# Antibody recognition of a molybdopterin synthase sulfur carrier subunit

A surface of nonpolar side chains and glycine-containing loops offers few charges to pair with, so a binder must rely largely on shape and backbone hydrogen bonds. Such a site, on the molybdopterin synthase sulfur carrier subunit from Acidobacteriota, was the target of an antibody Fv. All structures and binding effects described here were computed, not measured.

Target sequence: MTAKILTFSCQGDTTILEYDPATADMDEVNRVVAEYEAKTGAQPFDVATGERIEKITREQNEVLMVHPIAGG

Starting Fv: VH: QVQLVQSGAEVKKPGSSVKVSCKASGYKFVFYSINWVRQAPGQGLEYLGIIDLLQDEINYNEKFKGRVTITADKSTSTAYMELSSLRSEDTAVYYCARINEPYVPKSEYESVWGQGTMVTVSS VL: DVVMTQSPLSLPVTLGQPASISCRSSQSLVDEIHGTLLYWFQQRPGQSPRRLIYQVSNRDSGVPDRFSGSGSGTDFTLKISRVEAEDVGVYYCMQDSDLPITFGQGTKLEIK

Folding the sequences together gives this model.
Amino acid sequence: MTAKILTFSCQGDTTILEYDPATADMDEVNRVVAEYEAKTGAQPFDVATGERIEKITREQNEVLMVHPIAGG
Amino acid sequence: QVQLVQSGAEVKKPGSSVKVSCKASGYKFVFYSINWVRQAPGQGLEYLGIIDLLQDEINYNEKFKGRVTITADKSTSTAYMELSSLRSEDTAVYYCARINEPYVPKSEYESVWGQGTMVTVSS
Amino acid sequence: DVVMTQSPLSLPVTLGQPASISCRSSQSLVDEIHGTLLYWFQQRPGQSPRRLIYQVSNRDSGVPDRFSGSGSGTDFTLKISRVEAEDVGVYYCMQDSDLPITFGQGTKLEIK
């Protein structure tokens, strides 16, 4: 199985990271996400539930990094 | 089929309030913002505000200075707009709409407007 | 608030001829993440508005290719290459780069 961390922008859909949730180093996955969040202000959301998540676990199949609303 | 269905027309007296509902169907409600826009007879479009259901954020047009309240019930996929202290110049058709960029893949971009709710304010 | 200025406000056009509508914003509509946040809507008589163009130049699904959008920064144009009877209505530009969302005044397209 492949899990994905995605974002959507004017450039289209972007896959930030793909990994196997059964075997991946989840500390490294969360480090990549935290770095992206620090750089862009985007926050992670679980696509299946629509809920904001603080830490990505092996239970997520897709995570969407949501950028701040324009102008705000 | 993606739809936004609004509540029926209302006739109100000055000083009262009106609450318009907007029921969404055919899509994942939380992934799309709901905007409220009005149009007075023979006039252009005027923005009231937005509720961003994914980020739980609401923004109002300051022109209405706290007279407008936007809410939503995620369990029923329904958004609401309430306008208080009504004046005759609030007579308009009120629309709910999905008009912002969605939190979904670009290939699924879709914009839809409700059918409109006529609110008439008269003494 | 970002002021959106359309011209002309009234546009009589002969069937089959092109039409062009201008929209100017009081500040740049460019956002690094979200693109240039300029949209075009059509409102046919007696109907709700519908979106024609998102992010300057992208047509919504079901919008005929005779409609095209262009522009950058603060100056934008909607073009109809060959006007048809069903194109009668009012056209609005809209910006979503700075809240509150604001619309142009509208351009009423009529067949003369």
């Amino acid at each position: 199985m492949t899990a994905k961390i995605l974002t959507f922008s004017c450039q289209g859909d972007t896959t930030i990271l793909e990994y196997d949730p059964a075997t991946a180093d989840m500390d490294e996955v969360n480090r990549v996400v935290a770095e992206y969040e620090a750089k862009t202000g985007a926050q992670p959301f679980d696509v299946a539930t629509g809920e904001r998540i603080e830490k990505i676990t092996r239970e997520q199949n897709e995570v969407l990094m949501v950028h701040p609303i324009a102008g705000g | 089929q993606v739809q936004l269905v609004q509540s029926g027309a209302e006739v109100k007296k000055p000083g009262s309030s009106v609450k318009v509902s907007c029921k969404a169907s055919g899509y994942k409600f939380v992934f799309y913002s709901i905007n409220w826009v009005r149009q007075a007879p023979g006039q252009g479009l005027e923005y009231l505000g937005i509720i961003d259901l994914l980020q739980d954020e609401i923004n109002y047009n300051e022109k209405f200075k706290g007279r407008v309240t936007i809410t939503a019930d995620k369990s029923t996929s329904t958004a609401y707009m309430e306008l208080s202290s009504l004046r005759s110049e609030d007579t308009a058709v009120y629309y709910c709409a999905r008009i912002n960029e969605p939190y979904v893949p670009k290939s699924e971009y879709e914009s839809v407007w409700g059918q409109g709710t006529m609110v008439t304010v008269s003494s | 608030d970002v002021v959106m200025t359309q011209s002309p406000l009234s546009l009589p056009v002969t069937l089959g001829q092109p039409a062009s509508i201008s929209c100017r914003s009081s500040q740049s509509l460019v956002d690094e993440i979200h693109g240039t946040l300029l949209y075009w809507f059509q409102q046919r008589p007696g109907q709700s508005p519908r979106r024609l163009i998102y992010q300057v130049s992208n047509r919504d699904s079901g919008v005929p290719d005779r409609f095209s959008g262009s522009g950058s920064g603060t100056d934008f144009t909607l073009k109809i290459s060959r006007v048809e009877a069903e194109d009668v209505g009012v056209y609005y530009c809209m910006q979503d780069s700075d809240l509150p969302i604001t619309f142009g005044q509208g351009t009423k397209l009529e067949i003369k």

Numbering runs sequentially along each chain. Antibody residues are labelled VH or VL, and all others belong to the target. Each candidate was made from, and compared with, the current lead, initially the starting Fv.

## Threonine in place of VL Ser97

VL Ser97, in CDR-L3, formed a backbone-to-backbone hydrogen bond with Gly71. With threonine, predicted binding was essentially unchanged, and serine stayed. Threonine only grazed Gly71, so the contacts did not explain this tolerance.

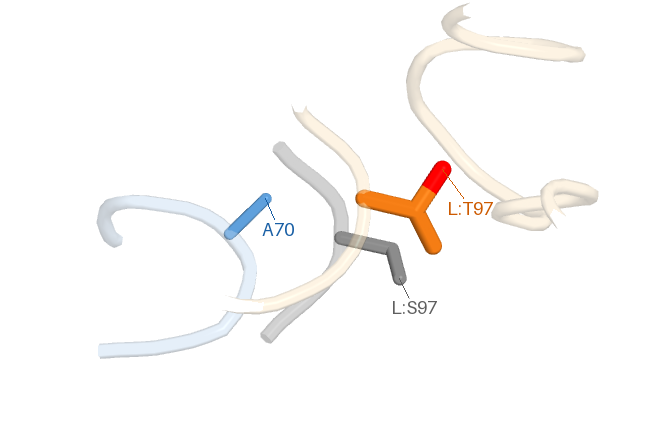
Threonine (orange) in place of VL Ser97 (gray), with target Ala70 (blue). The close-ups each come from a single predicted structure, whose polar contacts are dashed; the description keeps to bonds found in a majority of the models.

## Phenylalanine in place of VH Tyr32, proline in place of VH Val104

VH Tyr32 had no steady target contact, and VH Val104 brushed Phe8. The calculation disfavored the pair and gave no reliable pose. Proline may have distorted CDR-H3, but neither mutation was tested alone.

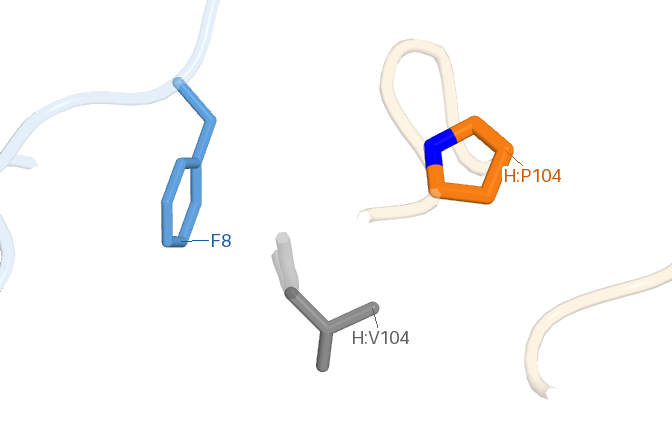
Proline in place of VH Val104, overlaid on the earlier pose, with target Phe8.

## Tryptophan in place of VH Leu54

VH Leu54, in CDR-H2, nestled against Phe45, Gly50 and Val66. Tryptophan was predicted to impair binding. The candidate could not be placed confidently; the indole was perhaps too bulky for this patch.

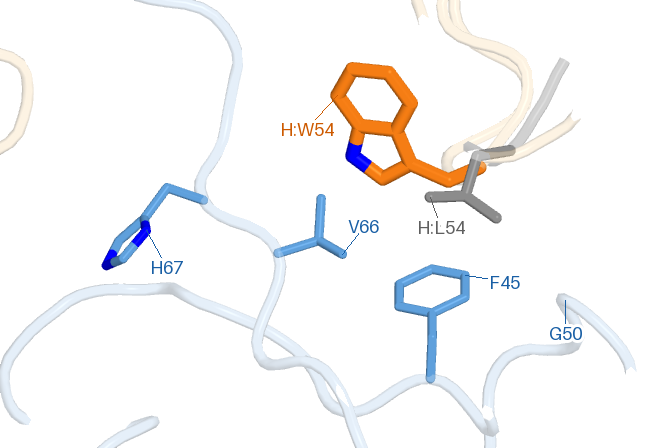
Tryptophan in place of VH Leu54, with target Phe45, Gly50 and Val66.

## Aspartate in place of VH Phe31, glutamate in place of VL Leu99

VH Phe31 lay against Val47, while VL Leu99 had no consistent partner. Predicted binding was reduced, and the pose was uncertain. Carboxylates are costly to desolvate beside a nonpolar surface, and either could have been responsible.

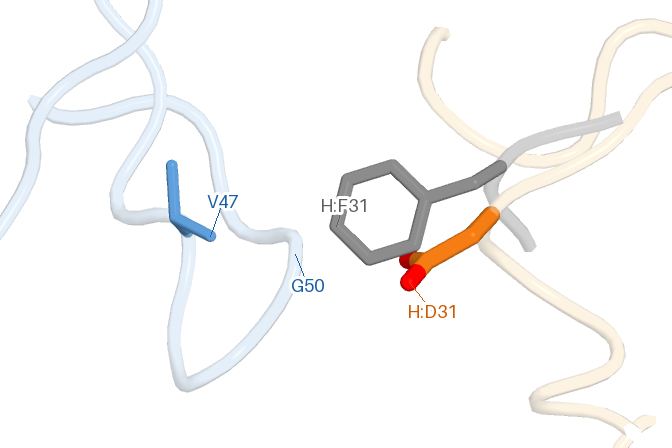
Aspartate in place of VH Phe31, overlaid on the earlier pose, with target Val47 and Gly50.

## Arginine in place of VH Lys28, alanine in place of VL Asp96

VH Lys28, in CDR-H1, scarcely reached Val47, and VL Asp96 grazed Ala70. This candidate was favored by the calculation and became the current lead.

Arginine hydrogen-bonded to the backbone of Val47 and Ala48, alanine still grazed Ala70, and VH Lys106 lost its backbone hydrogen bond to Asp13. A guanidinium group can bridge neighboring carbonyls, a plausible source of the gain, although removing the aspartate may also have helped.

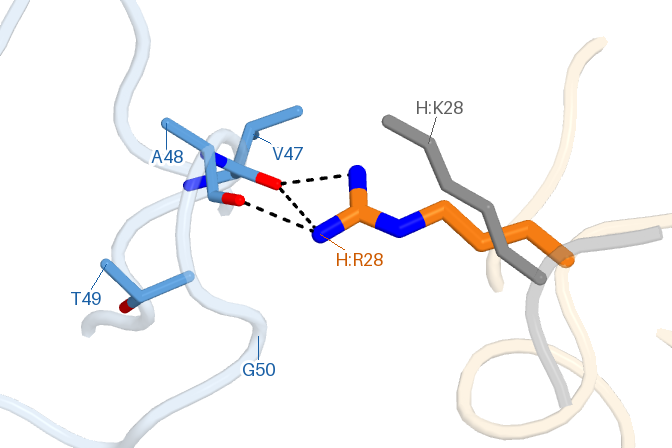
Arginine in place of VH Lys28, with target Val47 through Gly50.

## Valine in place of VH Leu54, serine in place of VH Pro102

VH Leu54 covered Phe45, Gly50 and Val66; VH Pro102 made no lasting contact. Predicted binding was greatly reduced, and no dependable pose emerged. Valine may have been too short to span the patch, or serine may have loosened CDR-H3.

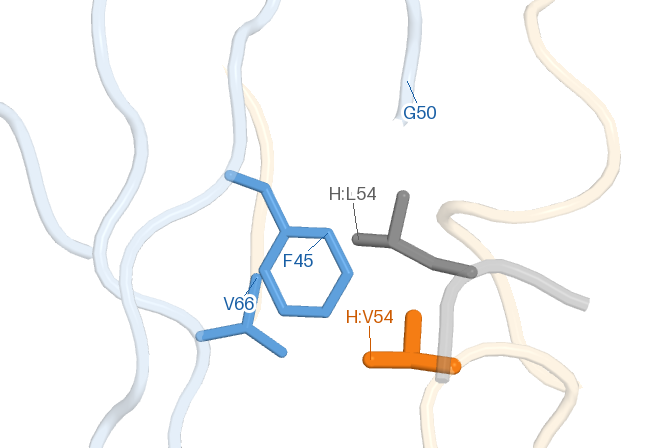
Valine in place of VH Leu54, with target Phe45, Gly50 and Val66.

## Arginine in place of VH Lys106, glycine in place of VL Ala96

VH Lys106, in CDR-H3, skimmed Ser9, Cys10 and Asp13, as VL Ala96 did Ala70. The pair was predicted to improve binding, and both mutations entered the current lead.

Arginine hydrogen-bonded to the Ser9 backbone, rested on Gly12 and restored the bond from its own backbone to Asp13. Glycine remained marginal at Ala70. The contacts suggested that arginine again suited an exposed loop backbone, though its contribution was not isolated.

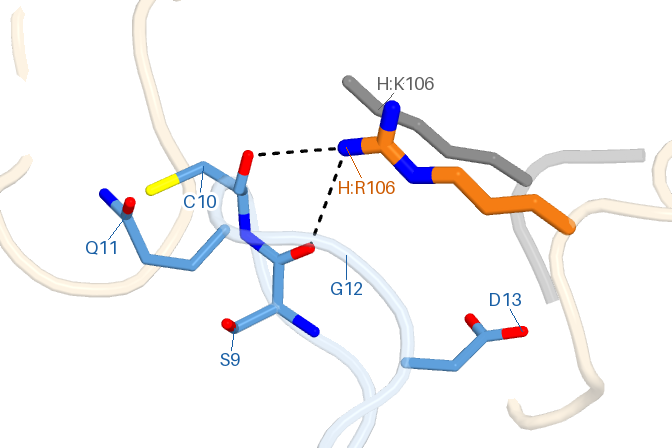
Arginine in place of VH Lys106, with target Ser9 through Asp13.

## Arginine in place of VH Gln55

VH Gln55, in CDR-H2, touched Val66 and hydrogen-bonded to the His67 backbone. Arginine was disfavored by the calculation.

It bonded to the backbone of Gly41 and Val66 and lay across Gln43, Phe45, Val66, His67 and Pro68. However, VH Glu57 left Ile69, and VH Arg106 lost its bond to Ser9. Accommodating the longer side chain apparently cost more than its contacts returned.

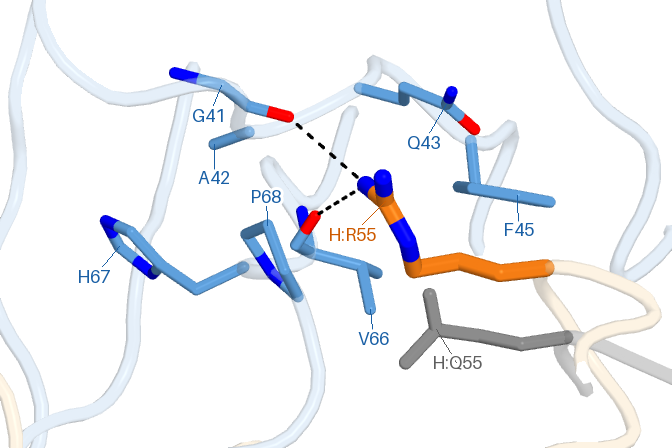
Arginine in place of VH Gln55, with target Gly41, Gln43, Phe45 and Val66 through Pro68.

## Arginine in place of VH Gln55, lysine in place of VH Arg106

VH Gln55 engaged Val66 and His67, while VH Arg106 held Ser9, Gly12 and Asp13. Predicted binding was reduced. VH Arg55 made the same broad contacts as before, but lysine merely brushed Asp13. Ile69 gained VL Leu99 as a partner and lost VH Glu57. Returning to lysine evidently did not rescue VH Arg55.

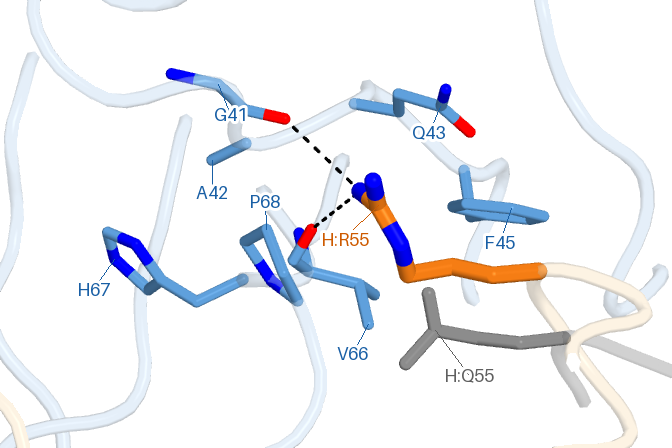
Arginine in place of VH Gln55 in the double mutant, with target Gly41, Phe45 and Val66 through Pro68.

## Tryptophan in place of VH Tyr103, phenylalanine in place of VL Leu99

VH Tyr103 leaned on Val66, and VL Leu99 lightly touched Ala70 and Gly71. The calculation strongly disfavored this candidate and left its pose unresolved. Either enlarged side chain could have crowded the interface.

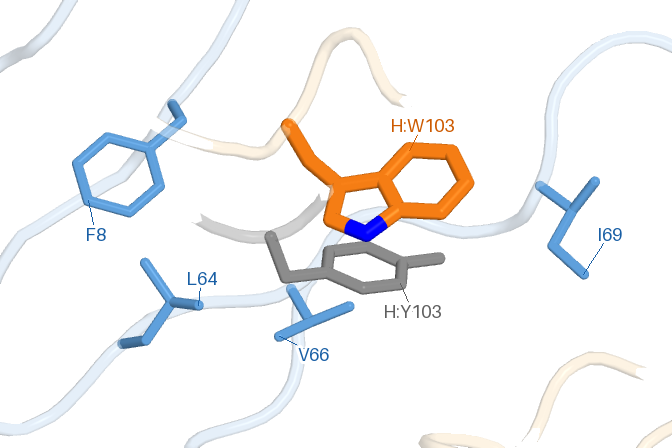
Tryptophan in place of VH Tyr103, overlaid on the earlier pose, with target Phe8, Leu64, Val66 and Ile69.

## Tryptophan in place of VH Arg28

VH Arg28 bridged the backbone of Val47 and Ala48. Tryptophan was predicted to impair binding severely. No trustworthy pose was obtained, but a rigid indole with one donor probably could not reproduce that bridge.

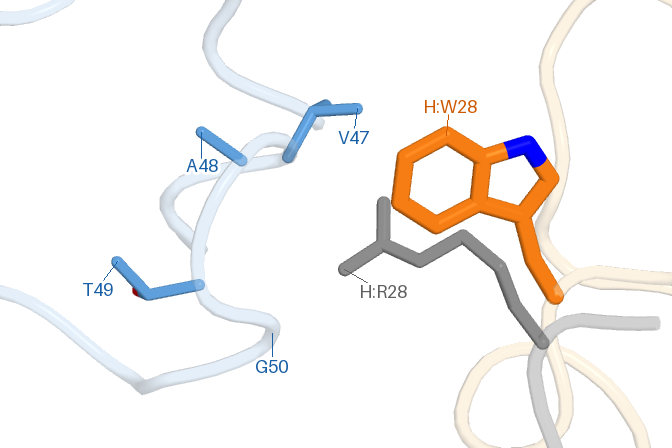
Tryptophan in place of VH Arg28, with target Val47 through Gly50.

## Methionine in place of VL His34

VL His34, in CDR-L1, sat against Ala70 and hydrogen-bonded to the backbone of Pro68 and Ala70. With methionine, predicted binding was reduced. The new side chain contacted Ser9 instead, and VL Ser97 lost its bond to Gly71, suggesting that histidine had helped position the target's C-terminal tail.

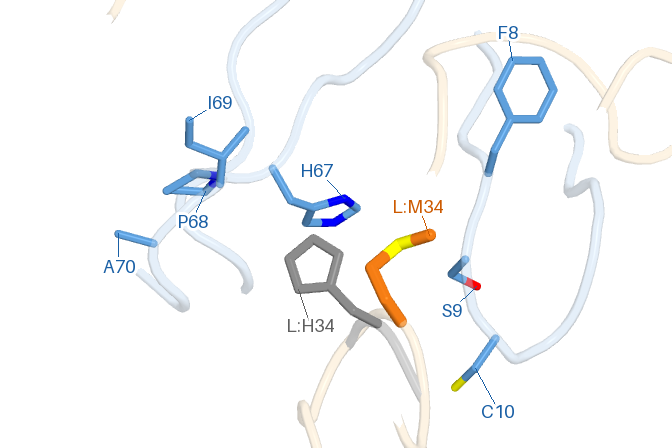
Methionine in place of VL His34, with target Ser9, Pro68 and Ala70.

## Isoleucine in place of VH Phe31, methionine in place of VH Pro105

VH Phe31 covered Val47 and Gly50, and VH Pro105 pressed against Phe8. Predicted binding was sharply reduced, with no reliable placement. Losing either the flat aromatic face or proline's rigidity might account for this.

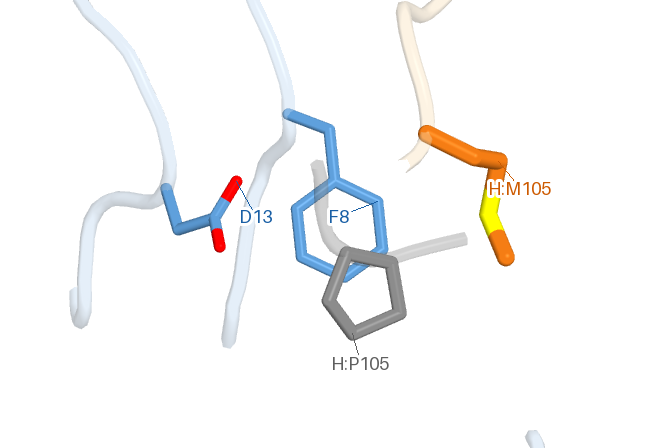
Methionine in place of VH Pro105, overlaid on the earlier pose, with target Phe8 and Asp13.

## Aspartate in place of VL Glu32

VL Glu32 made only glancing contact with Cys10. Aspartate left predicted binding about unchanged, and the current lead kept glutamate. The contact stayed faint, as might be expected for a peripheral mutation that preserved charge.

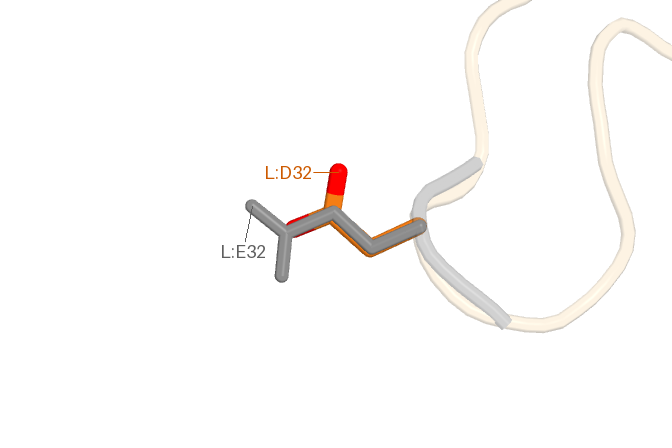
Aspartate in place of VL Glu32, with no target residue near enough to draw.

## Leucine in place of VH Ser33

VH Ser33, in CDR-H1, had no persistent contact with the target. With leucine, predicted binding was improved, and this candidate became the current lead.

Leucine settled against Ile69, while VH Asp52 and VH Glu57 lost their contacts with it. An aliphatic partner probably suited this nonpolar side chain better than the acidic ones had.

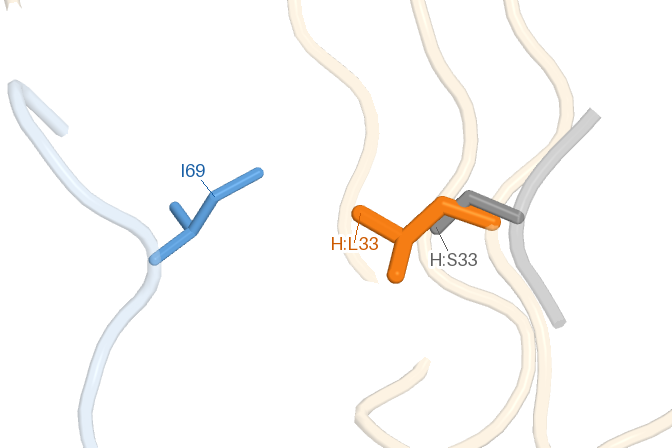
Leucine in place of VH Ser33, with target Ile69.

## Leucine in place of VL His34

In the current lead, VL His34 bonded to the Pro68 backbone and rested on Ala70. Leucine was heavily disfavored by the calculation. It only skimmed Phe8 and Cys10, although VL Ile33 gained contact with Ser9. Like methionine, leucine lacked a side-chain donor for Pro68, a likely reason for the loss.

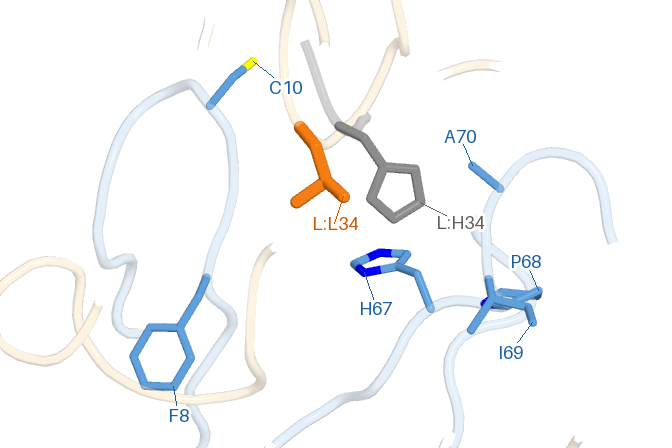
Leucine in place of VL His34, with target Phe8, Cys10, Pro68 and Ala70.

## Leucine in place of VH Val104, phenylalanine in place of VL His34

VH Val104 grazed Phe8, while VL His34 held Pro68 and Ala70. Together the mutations were predicted to impair binding greatly.

Leucine brushed Phe8, Val47 and Leu64, and phenylalanine lay against His67. VH Asp52 regained Ile69 and VH Gln55 reached Phe45, but VH Pro105 left Phe8, and the bonds from VH Arg106 to Ser9 and VL Ser97 to Gly71 disappeared. A nonpolar ring seemed unable to replace imidazole, though the leucine may have shared responsibility.

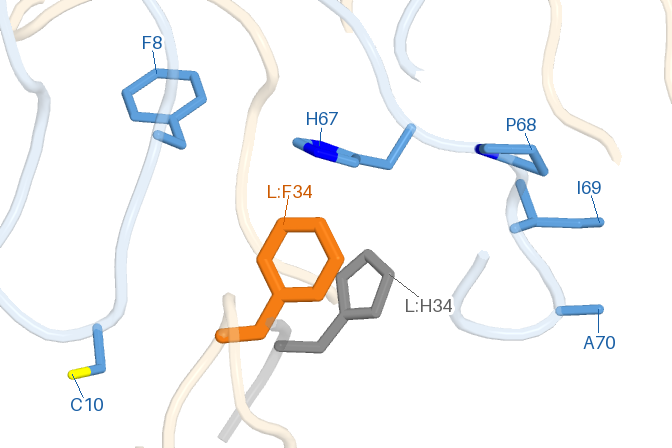
Phenylalanine in place of VL His34, with target Phe8, Cys10 and His67 through Ala70.

## The final lead and what the site asks of a binder

The best design was the candidate that introduced VH Leu33. It also carried VH Arg28, VH Arg106 and VL Gly96. Its interface was confidently modelled, and its predicted binding was greatly improved over the start.

Final Fv: VH: QVQLVQSGAEVKKPGSSVKVSCKASGYRFVFYLINWVRQAPGQGLEYLGIIDLLQDEINYNEKFKGRVTITADKSTSTAYMELSSLRSEDTAVYYCARINEPYVPRSEYESVWGQGTMVTVSS VL: DVVMTQSPLSLPVTLGQPASISCRSSQSLVDEIHGTLLYWFQQRPGQSPRRLIYQVSNRDSGVPDRFSGSGSGTDFTLKISRVEAEDVGVYYCMQGSDLPITFGQGTKLEIK

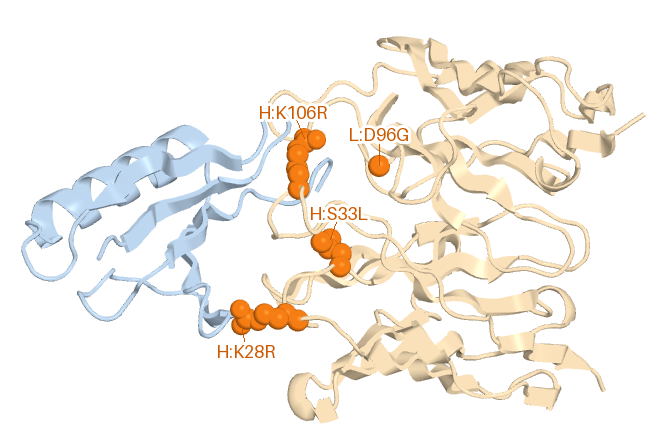
The final complex, with the target pale blue, the Fv pale orange and side chains differing from the start as orange spheres.

The predictions favored fitted nonpolar contacts: VH Leu54 on Phe45, Gly50 and Val66, and VH Leu33 alongside VH Ile50 on Ile69. The rings of VH Phe31, VH Tyr103 and VH Pro105 covered Val47, Val66 and Phe8, respectively, although each was mutated only as part of a pair.

They also favored hydrogen-bond donors facing the target's loop backbone: VH Arg28 at Val47 and Ala48, VH Arg106 at Ser9 and Cys10, VH Gln55 at His67, and VL His34 at Pro68. Backbone bonds from VL Ile33 to Cys10 and VL Ser97 to Gly71 supplemented these.

The calculation argued against nonpolar replacements for VH Arg28 or VL His34, and against extra bulk at VH Leu54 or VH Gln55, even where that bulk added contacts. Less conclusively, it disfavored new acidic groups beside the nonpolar surface and changes in the placement of CDR-H3 prolines.